Researcher: The target is a Cupin 2 conserved barrel domain-containing protein from Rhodospirillales, possibly a single domain of it.

Target sequence: MSVQAYHQSLETKGYDAPVEKTWTPHRLNDTHTHDVDLYLYILDGEMTVSGPGYSTVCRPGDTIEVPGSQDHVEQVGDQGVRFLVATRPAGA

Starting antibody Fv: VH: QVQLQESGPGLVAPSQSLSITCTVSGFDLSSAFVNWVRQPPGKGLEWLGMIRFNGETYYNSALKSRLSISKDNSKSQVFLKMNSLHTDDTARYYCARQKNNALDYWGQGTTLTVSS VL: DIVLTQSPASLSASVGETVTITCRASGNIEDILAWYQQKQGKSPQLLVYSADNLADGVPSRFSGSGSGTQYSLKINSLQPEDFGSYYCQHNNGGSWTFGGGTKLEIK

Modeller: Every structure and outcome here comes from a structure prediction model, without any experimental check.

Researcher: Numbering sequentially along each chain, what happens with G to S at position 93, in light CDR3?

Modeller: It is predicted to be very damaging, and the starting design remains the current lead. Light G93 makes a backbone-to-backbone hydrogen bond with target H26. With serine, the model cannot place the antibody with any confidence, so there are no new contacts to compare. Glycine takes little room and allows backbone angles that other residues find costly, and the loop may rely on either property.

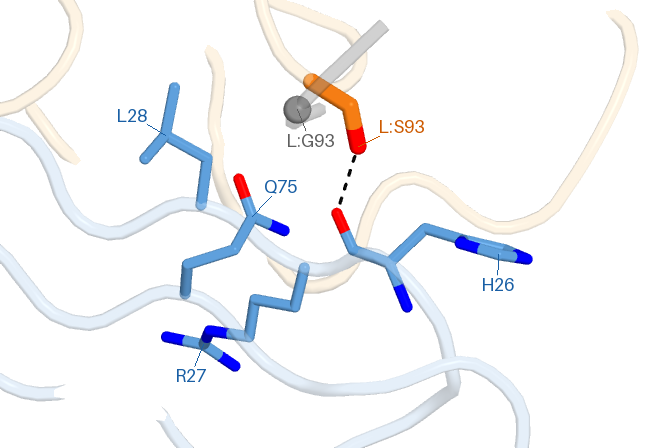
Light G to S at position 93 with target H26, R27, L28 and Q75, showing the old side chain in gray, the new one in orange and target residues in blue. These views use one predicted model apiece and draw its polar contacts as dashes; the text follows the consensus of the predictions, so the two can differ.

Researcher: What about K to L at position 99, in heavy CDR3?

Modeller: The model finds it tolerated, with about the same prospect of binding, so the current lead stays. The lysine only grazes target D30 and T31, and leucine does likewise. A positive charge near an aspartate might look useful, but this lysine forms no salt bridge, which probably explains why its charge can go.

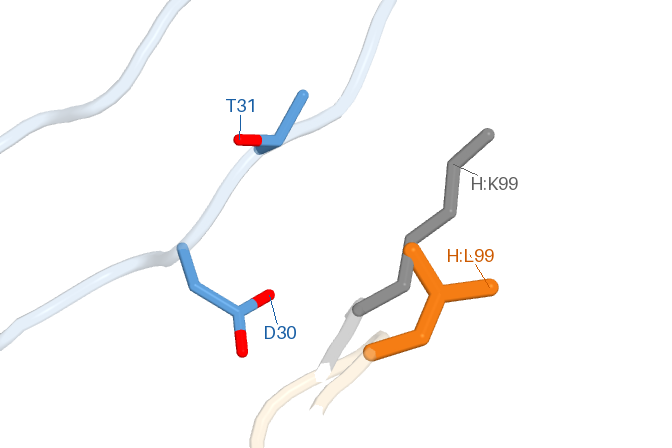
Heavy K to L at position 99, with target D30 and T31.

Researcher: And R to N at position 52, in heavy CDR2?

Modeller: That design is less likely to bind, by the model, and is set aside. Heavy R52 hydrogen-bonds to target Q75, whereas the much shorter asparagine has no consistent contact with the target. Neighbouring heavy F53 picks up packing against target P52, which evidently does not compensate. Lost reach is a possible cause, though one substitution cannot show that arginine itself is needed.

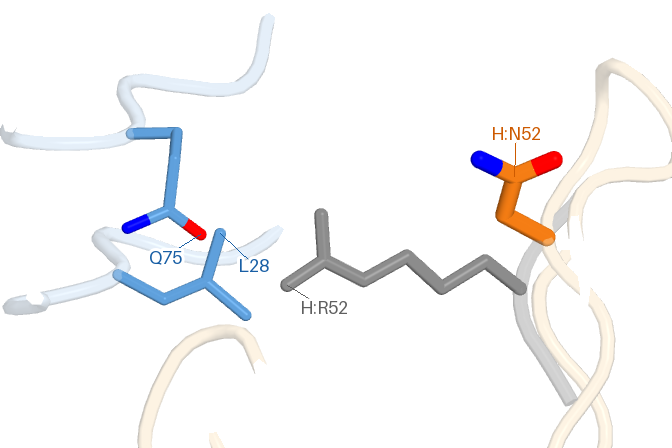
Heavy R to N at position 52, with target L28 and Q75.

Researcher: How does E to Y at position 30, in light CDR1, fare?

Modeller: It is expected to hurt badly, and the current lead is unchanged. Light E30 forms a salt bridge with target R27, hydrogen-bonds to both the backbone and the side chain of target T24, and packs against those residues. The tyrosine design has no reliable binding arrangement. I infer that the carboxylate anchors this loop, and that a bulky neutral ring cannot supply the same charge pairing and hydrogen bonds.

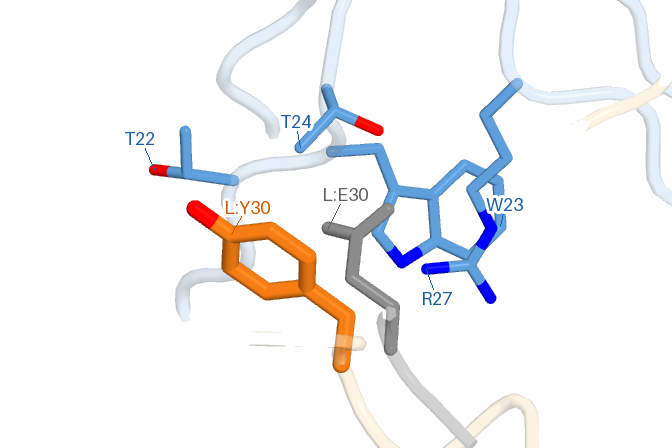
Light E to Y at position 30, with target T22, W23, T24 and R27.

Researcher: In the same loop, what does I to R at position 32 do?

Modeller: Predicted binding becomes far less likely, so the mutation is dropped. Light I32 rests against target R27, whose long hydrocarbon stem can offer a surface for nonpolar packing. With arginine in its place, the model settles on no trustworthy complex. The mutation would put a positive charge beside another, so repulsion is a reasonable suspect, along with the loss of a compact hydrophobic partner.

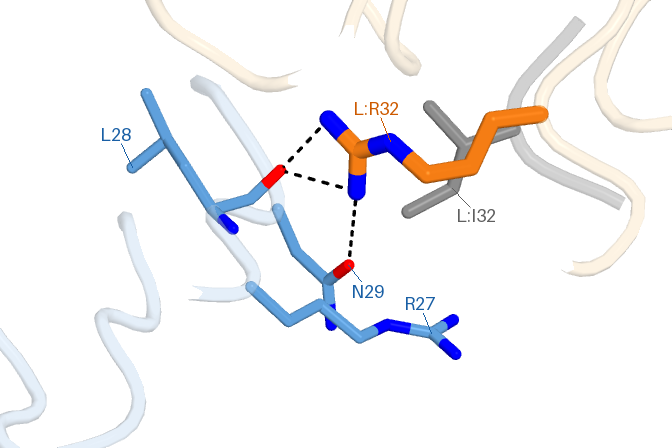
Light I to R at position 32, with target R27, L28 and N29.

Researcher: What is the prediction for Q to R at position 98, in heavy CDR3?

Modeller: Strongly damaging, which leaves the current lead in place. Heavy Q98 hydrogen-bonds to target D30 and packs against it. Arginine could in principle pair with that aspartate, yet the antibody's placement becomes too uncertain to interpret. Perhaps the longer side chain does not fit where glutamine does. Opposite charges help only when the geometry lets them meet.

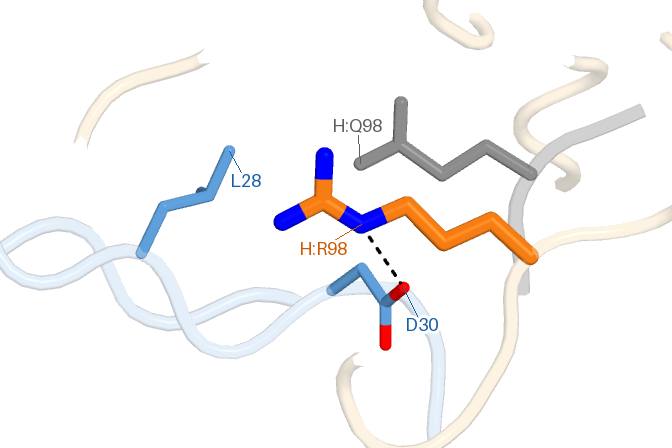
Heavy Q to R at position 98, with target L28 and D30.

Researcher: Back in light CDR3, what about G to P at position 93?

Modeller: By the model, this design is much less likely to bind, and it is not kept. In place of the glycine's backbone bond to target H26, there is no dependable docked structure. Proline restricts the backbone and lacks an amide hydrogen, either of which could disturb that pairing. Since serine also fares poorly, the simpler inference is that this loop prefers glycine's small size or flexibility.

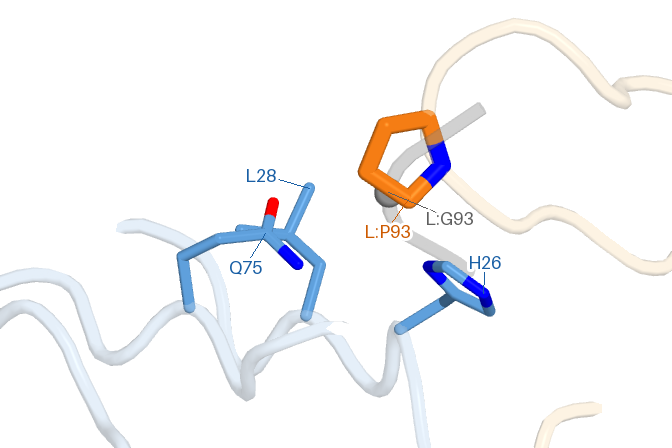
Light G to P at position 93, with target H26, L28 and Q75.

Researcher: And next door, G to L at position 94 of the light chain?

Modeller: That is predicted to be advantageous, and the design becomes the current lead. Light G94 has no lasting contact with the target, while leucine packs against the target's H26. Heavy F53 loses its packing on target G51, but the balance is still favorable. The leucine probably helps by adding a nonpolar surface against a histidine that the loop already holds. Adjacent glycines can have very different tolerance for a side chain.

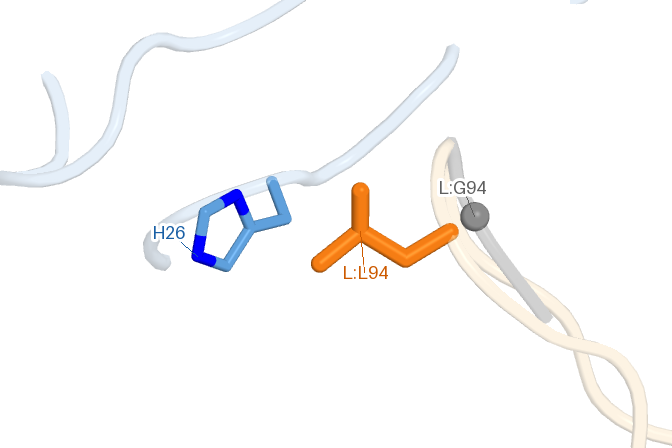
Light G to L at position 94, with target H26.

Researcher: With that leucine in place, what does Y to T at position 58, in heavy CDR2, do?

Modeller: It is expected to help, so the current lead now carries heavy T58 as well as light L94. Neither tyrosine nor threonine makes steady contact with the target, and direct contacts do not explain the gain. Elsewhere, heavy F53 regains its packing on target G51. The smaller, beta-branched residue might let the loop sit differently, but that is conjecture.

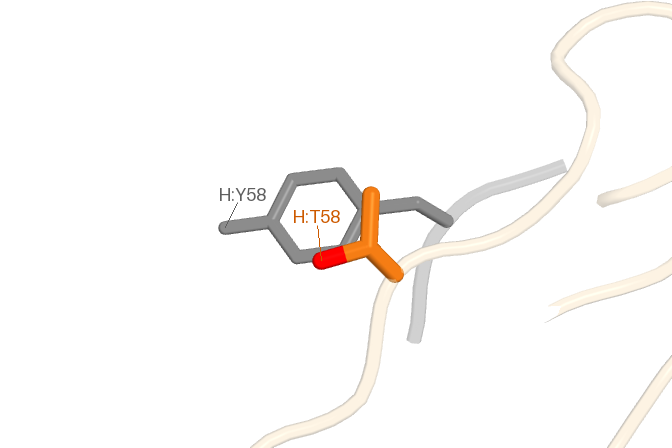
Heavy Y to T at position 58, with no target residue near enough to be drawn.

Researcher: What about R to Q at position 52 of the heavy chain?

Modeller: The model rates this design more likely to bind, and heavy Q52 joins the other two mutations in the current lead. The arginine's hydrogen bond to target Q75 disappears, and glutamine only brushes target L28, so the contacts offer no clear reason for the improvement. That bond is evidently dispensable here, and its loss alone is a doubtful explanation for the asparagine result. Glutamine's intermediate length may suit the space, although the asparagine design lacks light L94 and heavy T58, which clouds the comparison.

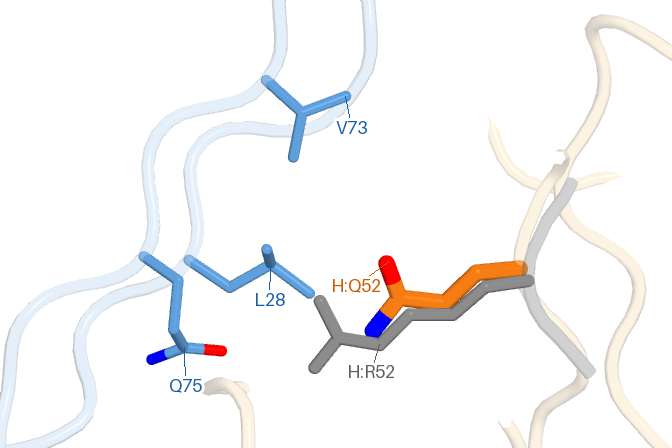
Heavy R to Q at position 52, with target L28, V73 and Q75.

Researcher: How does G to I at position 93 of the light chain fare?

Modeller: It is predicted to hurt, and glycine stays. Isoleucine keeps the backbone bond to target H26 and adds packing against target H26, R27, L28 and Q75, while heavy F33 gains contact with target L28. The extra contacts do not account for the decline, but a strained or crowded loop could, and would also fit serine and proline. The penalty is milder than theirs, though it comes against a different lead.

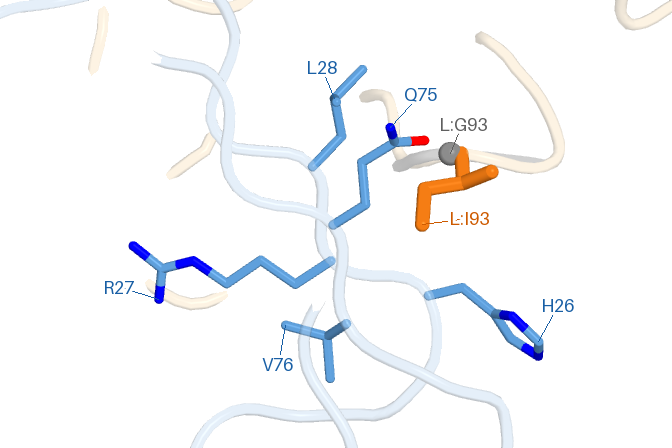
Light G to I at position 93, with target H26, R27, L28, Q75 and V76.

Researcher: What happens with E to P at position 30 of the light chain?

Modeller: The predicted damage is severe, and the glutamate is retained. In the current lead, light E30 packs against target W23 and T24, with its hydrogen bonds to T24 and salt bridge to R27 intact. Proline yields no credible placement on the target. It differs greatly from tyrosine in shape, but both remove the carboxylate, which supports the idea that this group matters.

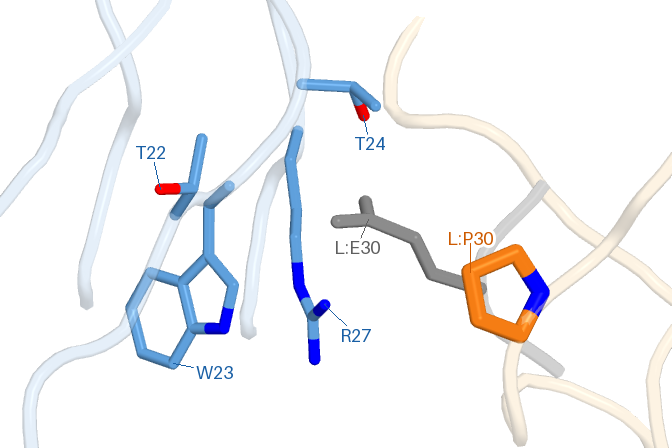
Light E to P at position 30, with target T22, W23, T24 and R27.

Researcher: And L to G at position 94, restoring the original light chain?

Modeller: The reversal makes binding less likely in the model, so leucine stays. Its packing against target H26 is lost, and the glycine makes only glancing contact with target L28. The leucine therefore appears to be useful both with and without the two heavy-chain mutations.

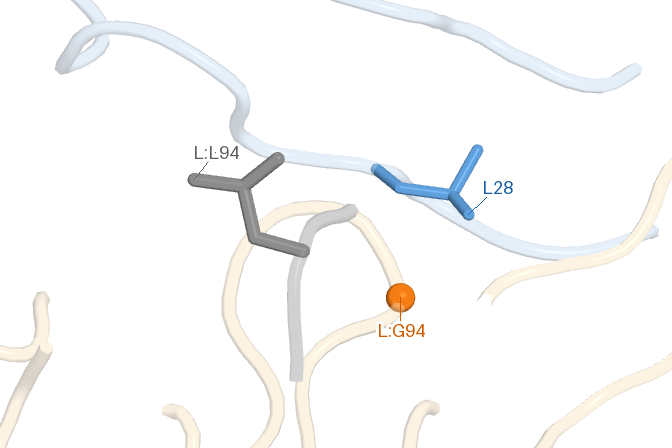
Light L to G at position 94, with target L28 and the old binder laid onto the new pose.

Researcher: In heavy CDR3, what does N to K at position 101 do?

Modeller: It is expected to hurt a great deal and is not carried forward. Heavy N101 hydrogen-bonds to the backbone of target L28 and uses its own backbone to bond with target D30. Lysine keeps only the D30 bond, and the antibody shifts on the target. Heavy N100 loses its backbone bond to D30, and heavy M50 and F53 lose their packing on target L28 and G51, respectively.

New contacts form from heavy D28 to the target G53 backbone, heavy S31 to target G51, and heavy F33 to target L28, but they do not make up the loss. The short amide of asparagine seems to hold the loop in register in a way that a long, flexible lysine cannot.

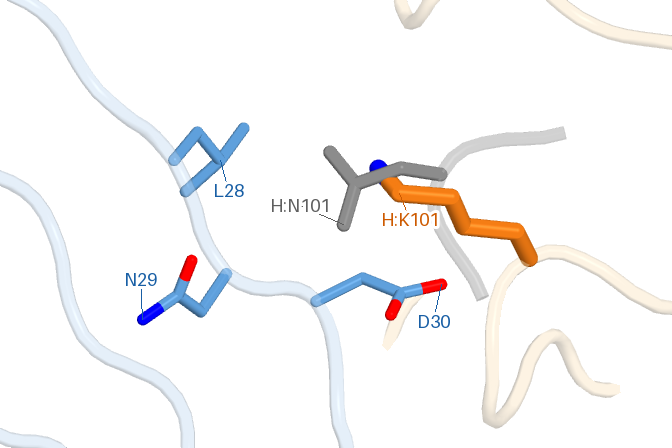
Heavy N to K at position 101, with target L28, N29 and D30.

Researcher: What about F to D at position 33, in heavy CDR1?

Modeller: This design is far less likely to bind, according to the model, and the current lead stands. Heavy F33 packs against target D30 and V73. Aspartate gives up that packing and brings a negative charge close to D30. Heavy M50 also leaves target L28, and heavy F53 leaves target G51 and V73, although heavy N101 gains a bond to the D30 backbone. The likely cause is a weakened hydrophobic patch, perhaps aggravated by repulsion.

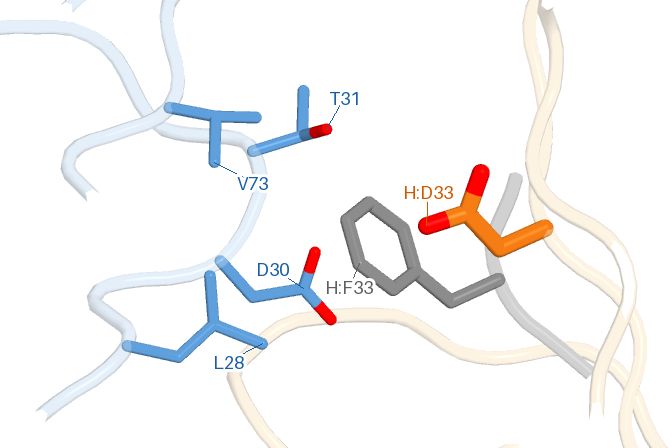
Heavy F to D at position 33, with target L28, D30, T31 and V73.

Researcher: And F to Y at position 33 of the heavy chain?

Modeller: A large penalty is predicted here too, so phenylalanine stays. Instead of packing against target D30 and V73, tyrosine barely reaches target T31 and V73. Heavy M50 and F53 lose the same contacts as with aspartate, and heavy N101 gains the same bond. Tyrosine is neutral, so repulsion cannot be the shared explanation. More probably, the site suits a nonpolar ring and has little room for even an added hydroxyl.

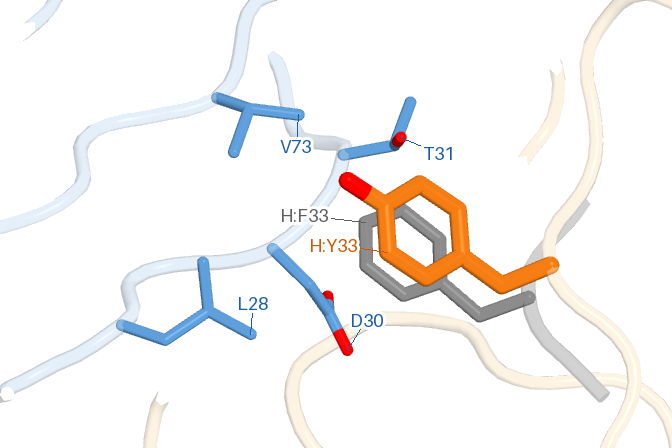
Heavy F to Y at position 33, with target L28, D30, T31 and V73.

Researcher: Which design comes out best overall?

Modeller: The current lead, with G to L at light position 94, Y to T at heavy position 58 and R to Q at heavy position 52. It is predicted to be far more likely to bind than the starting design, and its interface is modelled with confidence.

Its sequence is: VH: QVQLQESGPGLVAPSQSLSITCTVSGFDLSSAFVNWVRQPPGKGLEWLGMIQFNGETTYNSALKSRLSISKDNSKSQVFLKMNSLHTDDTARYYCARQKNNALDYWGQGTTLTVSS VL: DIVLTQSPASLSASVGETVTITCRASGNIEDILAWYQQKQGKSPQLLVYSADNLADGVPSRFSGSGSGTQYSLKINSLQPEDFGSYYCQHNNGLSWTFGGGTKLEIK

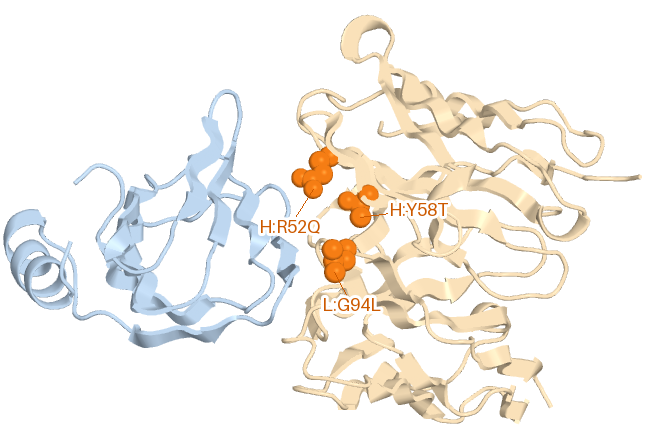
The whole final complex, with the target in pale blue, the binder in pale orange and the side chains that differ from the start as orange spheres.

Researcher: So what does this target want from a binder?

Modeller: The predictions favor a close fit to the target's stretch from W23 to D30. On the light chain, that means glutamate at 30 for target T24 and R27, and a nonpolar residue such as isoleucine at 32 against R27. Target H26 is best met by glycine at light 93 for backbone pairing, flanked by packing from light N92 and L94.

On the heavy chain, they favor short or medium-length amides at 98 and 101, which join the backbone of N100 in holding target D30 and the L28 backbone. Phenylalanine at heavy 33, with M50 and F53, covers the largely nonpolar surface of target L28, G51 and V73. Heavy Q52 and T58 are preferred for reasons the contacts leave open, while heavy 99 accepts lysine or leucine.

The changes to avoid, by the model, are replacing light G93, removing the carboxylate at light 30, putting long positive side chains at light 32 or heavy 98 and 101, shortening heavy 52 to asparagine, and adding polarity at heavy 33.